Antibody edits against the transcription elongation factor Spt4

The target is Spt4 from Thermoprotei: MVRKVPVASSRAFKACKNCRYLVPVHESRCPNCGSSDFVEEWSGMVIILSPERSKVAKALGITKPGRYALQLGPT

The starting antibody Fv, numbered sequentially along its heavy (H:) and light (L:) chains, with target residues left unprefixed below: VH: DVKLQESGGGLVQPGGSLKLSCAASGFLFSFFYMSWVRQTPEKRLEWVAYISYYGSSTYYPDTVKGRFTISRDNAKNTLYLQMNSLKEDTAMYYCARSLGPGDVPGPMTVWGAGTTVTVSS VL: DIQMTQSPSSLSASLGGKVTITCKASQDIGRKLAWYQHKPGKGPRLLIHYADTLQPGIPSRFSGSGSGRDYSFSISNLEPEDIATYYCLQFDGSPTFGGGTKLEIK

Here is the predicted structure of the unmutated complex.
């Protein structure tokens, strides 16, 4: 299941470039995939509760529950 | 399942033109940057083109700049490579999904199986 | 352009063994380096992103390390499906690949 939230300021969160997972800006490693490659500009937050039942999760390659950026970088 | 399938390869004369296509499925195409990468007969891999989500930015190495044009049609989930003035361009051409964003192309995360282009008299 | 020197160009190894491949960049690339596996008839497969991050579905016997200009990739407990050509890619500048390492089984 997916629930979209309004576009939020990226000041509090950054997105993992490898897996789209949203993490606080002070984190050095993505807790979802372990990558240290992040992007501070992102738009759209999707909340994935049941990735196996979510078309959006499958279409973005998301396999674990969590909060993910919909689009990375500037539009 | 994520799938990229290239087509349009073939034999072409020097100075000729060819347009490659790549059909994408199993993912939200417009949410990913895309690339073309080629493998030469010497087995070297060379990046040749990179395109942003909607095609507003495109990037090329000097070896193909001015001769190759990458484009995409997000409504058709299709990536293209127009190749003109062909010369030392014989290779297997791969369509690839890239880690964007950035002015410098990120690494390719998913690749197709490739289509062969042969430039020969 | 940033040049990548990959070594060795080929190697032979025994099942169950360990192999190590290196890439040296012509300048510091800030760990912006990826490792690929390429088998005939298929597209390359991304194994490792950002020098050391194993991609989903890739066995833990694959590993990467390094910083600055010097990077290493290893396969432990070698299996038959690991027979392939391996490439590094830097993405700090305009992307360039190493020359490849063909891995064969004895």
């Amino acid at each position: 299941m997916v629930r979209k939230v309004p576009v939020a300021s990226s000041r509090a969160f950054k997105a993992c470039k490898n897996c789209r997972y949203l993490v606080p800006v002070h984190e050095s490693r993505c807790p979802n995939c372990g990558s240290s490659d992040f992007v501070e500009e992102w738009s759209g937050m999707v909340i994935i509760l049941s990735p196996e039942r979510s078309k959006v999760a499958k279409a973005l390659g998301i396999t674990k529950p969590g909060r993910y950026a919909l689009q990375l970088g500037p539009t | 399942d994520v799938k990229l399938q290239e087509s349009g390869g073939g034999l072409v004369q020097p100075g000729g033109s060819l347009k490659l296509s790549c059909a994408a499925s199993g993912f939200l195409f417009s949410f990913f940057y895309m690339s073309w990468v080629r493998q030469t007969p010497e087995k070297r891999l060379e990046w040749v083109a990179y395109i942003s989500y909607y095609g507003s930015s495109t990037y090329y190495p000097d070896t193909v700049k001015g001769r190759f044009t990458i484009s995409r049609d997000n409504a058709k989930n299709t990536l293209y490579l127009q190749m003109n003035s062909l010369k030392e361009d014989t290779a297997m051409y791969y369509c690839a999904r890239s880690l964007g964003p950035g002015d410098v192309p990120g690494p390719m995360t998913v690749w197709g199986a490739g289509t062969t282009v042969t430039v020969s008299s | 352009d940033i040049q990548m020197t990959q070594s060795p160009s080929s190697l032979s190894a025994s099942l169950g063994g360990k192999v190590t491949i290196t890439c040296k960049a012509s300048q510091d690339i800030g760990r912006k380096l990826a490792w690929y596996q390429h088998k005939p008839g298929k597209g390359p497969r991304l194994l490792i992103h950002y020098a050391d991050t194993l991609q989903p579905g890739i066995p833990s016997r694959f590993s990467g390390s390094g910083s600055g200009r010097d990077y290493s990739f290893s396969i432990s407990n070698l299996e038959p499906e690991d027979i392939a050509t391996y490439y590094c890619l830097q993405f700090d500048g305009s992307p360039t690949f190493g020359g490849g390492t063909k891995l064969e089984i004895k």

All structures and outcomes here are predictions from a model, and none has been checked by experiment.

1. Q: The starting design is the first template. Its L:F91, in CDR-L3, only grazes the target's D37. What does L:F91D do? A: Predicted affinity is lower. The mutant has no reliable pose, but a carboxylate beside D37 would plausibly be repelled by it.

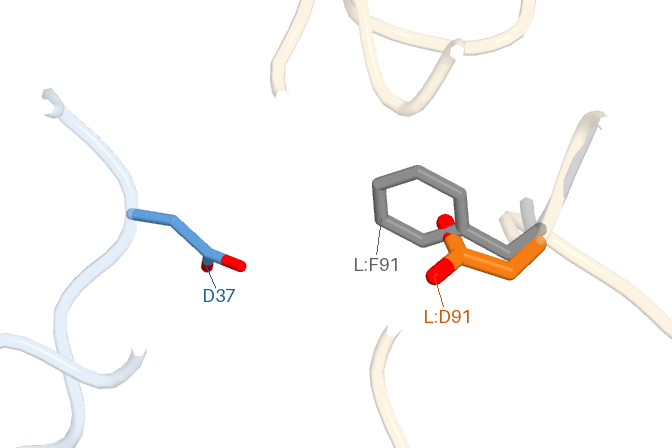
L:F91D is overlaid on the template's pose near D37, with the old side chain gray, the new one orange and target residues blue. Each close-up shows one of several predicted models, with close polar atoms joined by dashes; the discussion ignores those that don't recur across predictions.

2. Q: L:T53, in CDR-L2, rests against S35 in a target loop. How does L:T53R fare? A: It gives lower predicted affinity and an uncertain binding mode. Arginine may be too long for this spot, and it brings positive charge near the target's R29.

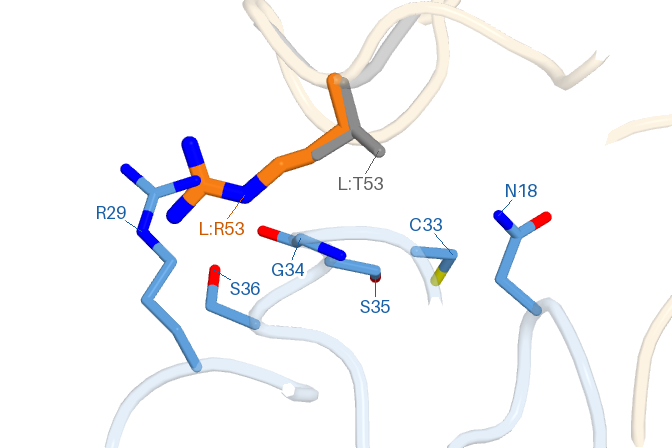
L:T53R is overlaid on the template's pose among N18, R29, G34 and S35.

3. Q: Next door, L:D52 forms a salt bridge with R29. What happens when both residues change, in L:D52S + L:T53R? A: Predicted affinity falls below the template's, with no dependable pose. Serine cannot keep the salt bridge, but L:T53R is unfavorable by itself, so the cost of losing L:D52 remains unknown.

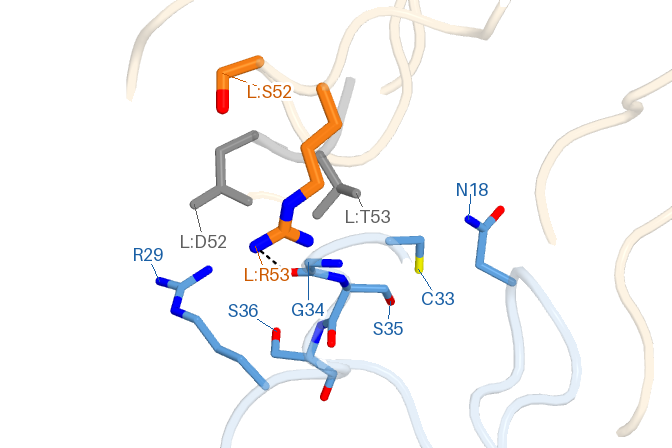
L:D52S + L:T53R is shown with R29, G34, S35 and S36.

4. Q: H:G100, in CDR-H3, brushes K17 and L72. What comes of H:G100L? A: Affinity is predicted to be lower, and the model cannot place the mutant confidently. There may be no room for a side chain, or the loop may need a backbone shape that favors glycine.

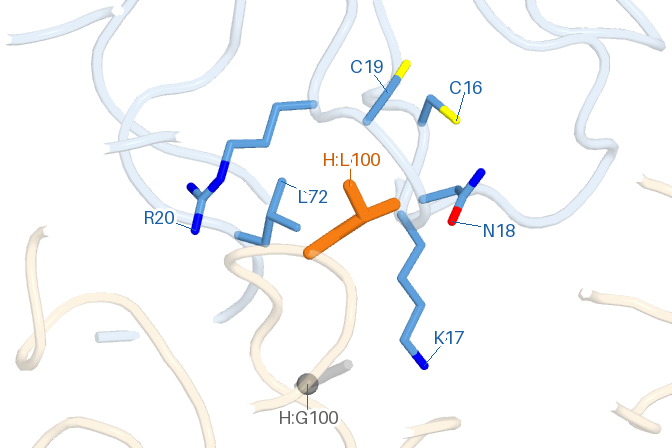
H:G100L is overlaid on the template's pose near K17, N18 and L72.

5. Q: H:F27, in CDR-H1, makes only marginal contact with A59. What is the effect of H:F27Y? A: Predicted affinity is essentially unchanged, and the template stays. Tyrosine skims A59 just as phenylalanine does, so the added hydroxyl apparently finds nothing to do.

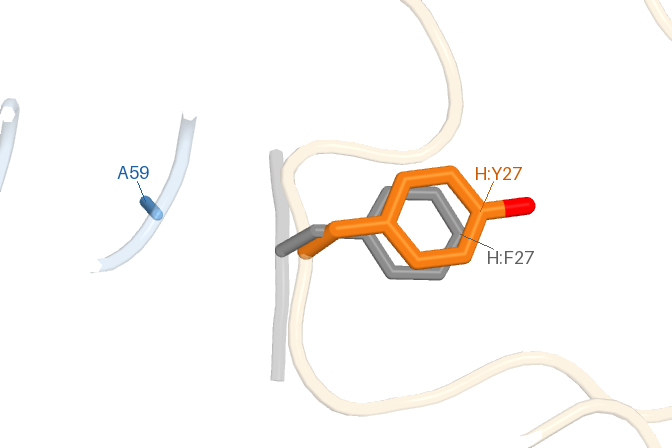
H:F27Y is shown beside A59.

6. Q: In CDR-H2, H:Y53 lies against Q71 and L72 and hydrogen-bonds to the L72 backbone, while H:Y54 grazes Q71. What about H:Y53F + H:Y54G? A: Predicted affinity is about level, so neither edit is kept. H:F53 retains only the packing on Q71, and H:G54 has no persistent contact. The lost interactions seem dispensable, unless the two edits offset each other.

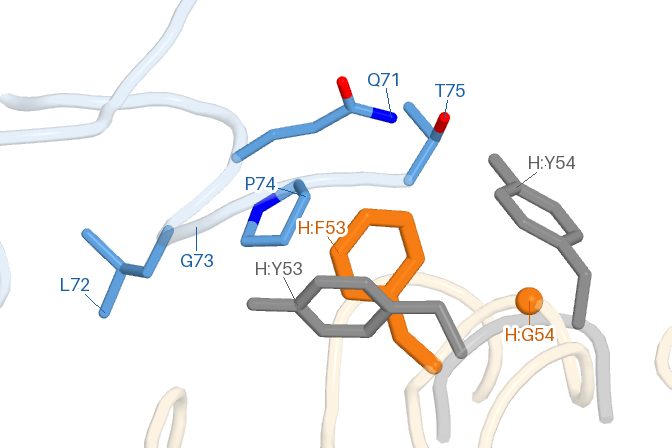
H:Y53F + H:Y54G is shown along the target stretch from Q71 to T75.

7. Q: H:L99, in CDR-H3, sits against K17 and N18, and L:F91 lightly touches D37. Where does H:L99W + L:F91H lead? A: To lower predicted affinity, without a trustworthy pose. Tryptophan could crowd the K17 and N18 loop, though the histidine could equally be responsible.

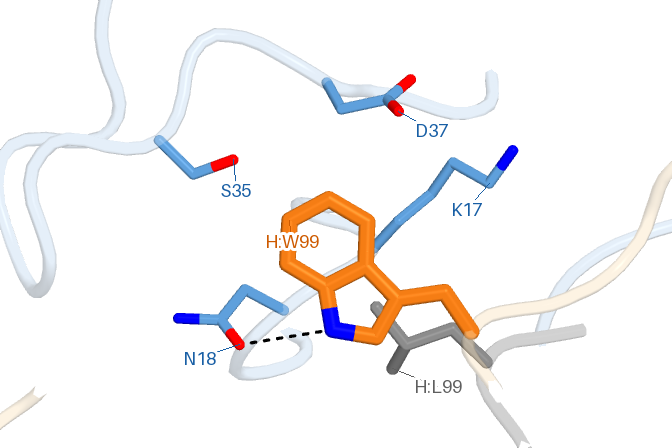
H:L99W is shown with K17, N18, S35 and D37.

8. Q: Return to H:Y53, with its packing on Q71 and L72 and its bond to the L72 backbone. How does H:Y53I compare? A: Predicted affinity is much lower, and no clear pose emerges. The missing hydroxyl is an unlikely explanation, since mutant 6 lacks it too. Isoleucine branches right beside the backbone, and that shape may fit poorly here.

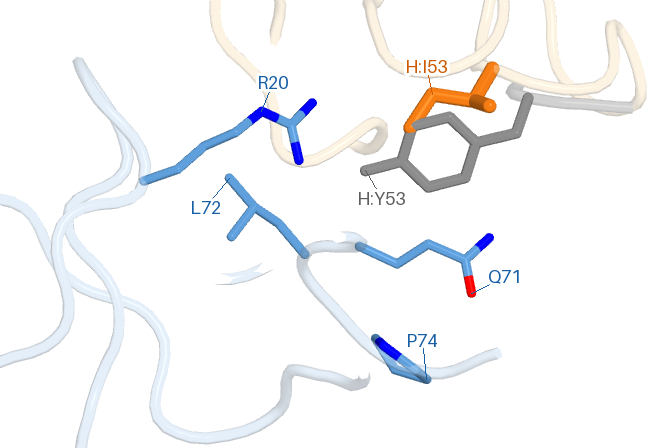
H:Y53I is shown near Q71, L72 and P74.

9. Q: H:L28, in CDR-H1, contacts A59 and L60 on a target helix and shares a backbone-to-backbone hydrogen bond with A59. What does H:L28W do? A: Predicted affinity is higher, and this mutant becomes the template. Tryptophan keeps those interactions and also reaches V56. Its broad ring probably covers more of the helix's hydrophobic face.

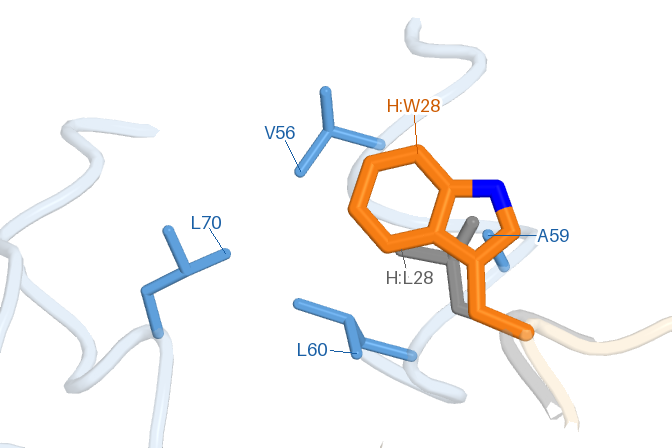
H:L28W is shown with V56, A59, L60 and L70.

10. Q: In this template, H:F31 of CDR-H1 packs against L60 and L70, and its backbone hydrogen-bonds to R20. What follows from H:F31V? A: The prediction is for lower affinity. Valine keeps the R20 bond but touches Q71 instead of the two leucines, probably because it is too short to reach them. Elsewhere, H:W28 gains L70 and H:Y54 bonds to Q71, while H:Y53 loses its Q71 packing and L:T53 loses a bond to the G34 backbone.

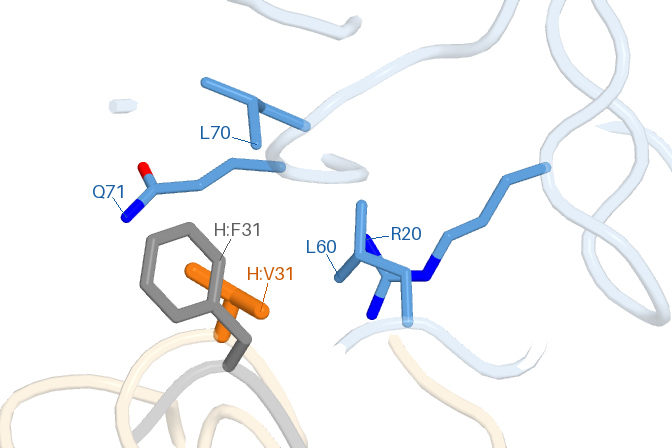
H:F31V is shown among R20, L60, L70 and Q71.

11. Q: H:F31 again starts on R20, L60 and L70, with H:L99 on K17 and N18. How does H:F31R + H:L99I turn out? A: The pair has higher predicted affinity, and both edits enter the template. H:R31 keeps the R20 bond and both leucine contacts, and adds a hydrogen bond to Q71. H:I99 packs against K17 alone, H:W28 trades V56 for L70, and H:P101 loses V39. Arginine's long aliphatic stem and polar tip plausibly suit a surface where leucines border a glutamine, but neither edit is tried alone, so the credit cannot be assigned.

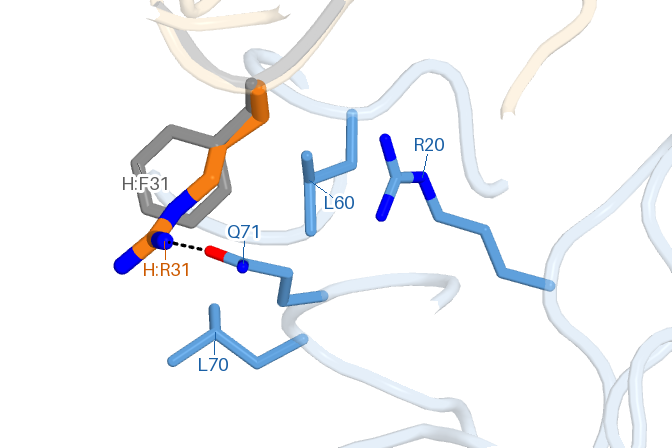
H:F31R is shown among R20, L60, L70 and Q71.

12. Q: H:R31 now bonds to R20 and Q71 and lies across L60 and L70, while L:F91 still grazes D37. What is the result of H:R31Y + L:F91H? A: Predicted affinity comes out lower. Tyrosine retains the R20 bond and the leucines, but packs against Q71 without bonding to it. Histidine hardly contacts D37. H:W28 swaps L70 back for V56, and H:P101 loses G73. The lost Q71 bond may matter, but L:F91H also appears in the unfavorable mutant 7 and could be the cause.

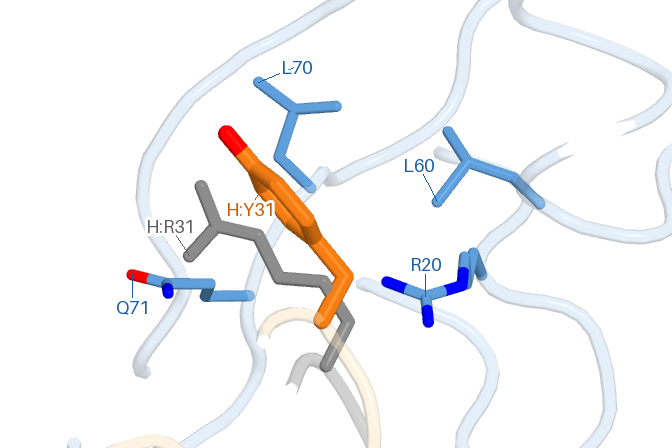
H:R31Y is shown among R20, L60, L70 and Q71.

13. Q: In the current template, H:Y53 leans on Q71 and bonds to the L72 backbone. What happens with H:Y53S? A: Predicted affinity is higher, making this the template. Serine replaces those contacts with a hydrogen bond to Q71, while H:W28 regains V56 and H:P101 regains V39. A small polar residue may let the loops settle more closely, whereas aromatic rings are merely tolerated and branched isoleucine gets in the way.

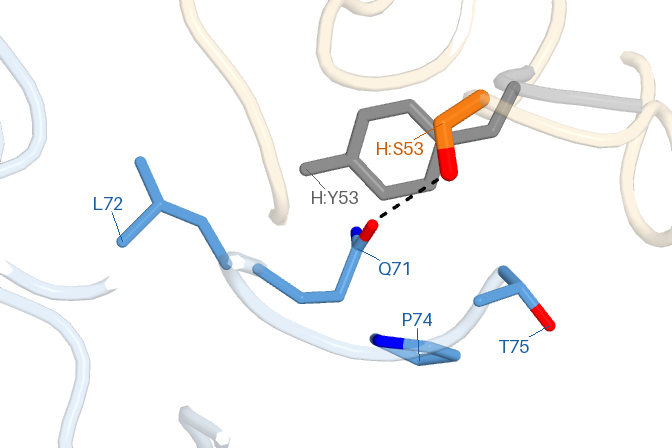
H:Y53S is shown with Q71, L72, P74 and T75.

14. Q: H:G100 still has only glancing contact with K17 and L72. What does H:G100E bring? A: Far lower predicted affinity, with no convincing pose. Glutamate could in principle pair with K17, but D37 is also nearby. Since leucine is unfavorable here too, tight space or backbone geometry is the simpler explanation.

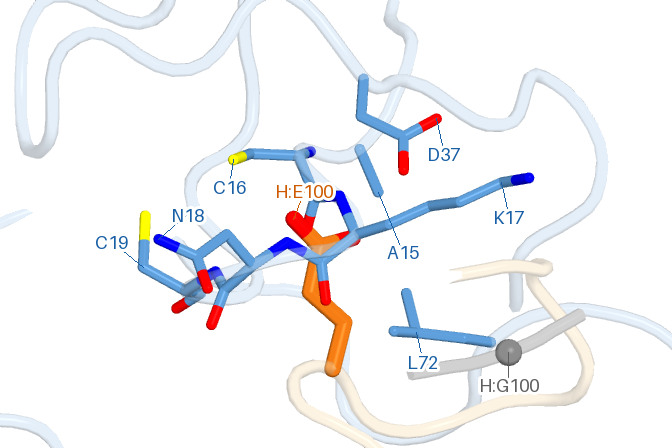
H:G100E is overlaid on the template's pose near K17, N18, D37 and L72.

15. Q: H:W28 covers V56, A59, L60 and L70 and shares a backbone bond with A59, while H:S53 bonds to Q71. How does H:W28L + H:S53P fare? A: Predicted affinity drops sharply, and the pose is unresolved. Leucine reverses the favorable edit of mutant 9, while proline removes serine's hydroxyl and constrains the backbone. Both probably contribute, in unknown shares.

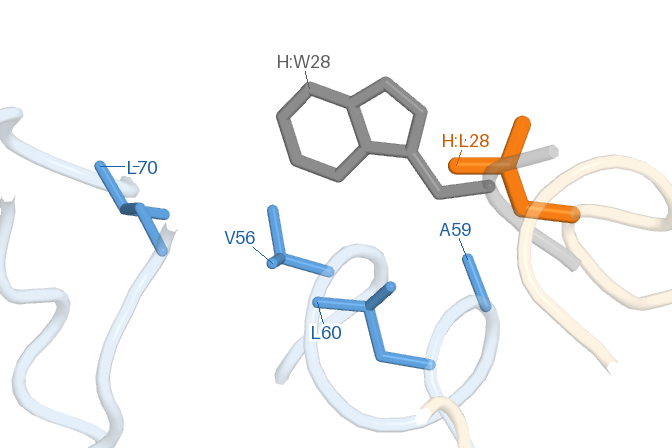
H:W28L is shown with V56, A59, L60 and L70.

The best design overall is mutant 13, carrying H:L28W + H:F31R + H:Y53S + H:L99I. Its predicted affinity is much higher than the starting design's, though confidence in the modelled interface is only moderate.

Its sequence is: VH: DVKLQESGGGLVQPGGSLKLSCAASGFWFSRFYMSWVRQTPEKRLEWVAYISSYGSSTYYPDTVKGRFTISRDNAKNTLYLQMNSLKEDTAMYYCARSIGPGDVPGPMTVWGAGTTVTVSS VL: DIQMTQSPSSLSASLGGKVTITCKASQDIGRKLAWYQHKPGKGPRLLIHYADTLQPGIPSRFSGSGSGRDYSFSISNLEPEDIATYYCLQFDGSPTFGGGTKLEIK

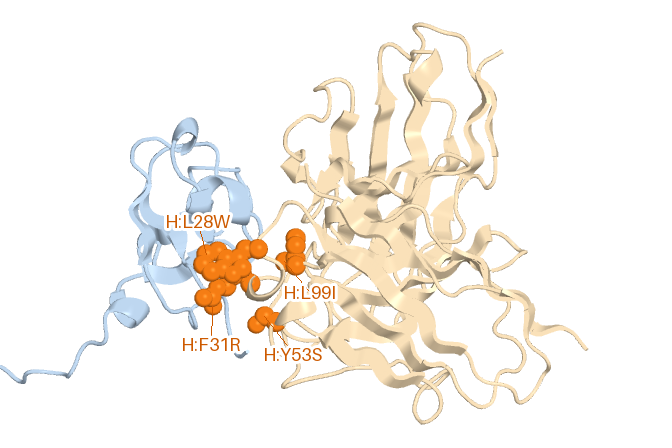
The final complex is shown with the target pale blue, the binder pale orange and the side chains that differ from the start as orange spheres.

What, then, does Spt4 want from a binder? The predictions favor a large aromatic at H:28 to cover V56, A59, L60 and L70, with H:F32 against R20 and L60. H:31 appears to need enough length to reach L60 and L70, and arginine, adopted together with H:L99I, also bonds to Q71. At H:53 they favor small, polar serine. In the final model, the surrounding CDR-H2 residues hydrogen-bond to the backbone of T75, though no edit isolates their value.

In CDR-H3, the favored arrangement is a medium aliphatic residue at H:99 against K17 and N18, glycine at H:100, and H:P101 against V39 and L72 through P74. The light chain stays unedited, with L:H49 and L:Y50 on D37, L:D52 paired with R29, L:T53 on G34 and S35, and L:Q55 bonded to N18.

The predictions argue against leucine or glutamate at H:100, valine at H:31, isoleucine at H:53, arginine at L:53 and aspartate at L:91. H:L99W, H:R31Y, H:S53P, L:D52S and L:F91H are suspect, but appear only in combinations.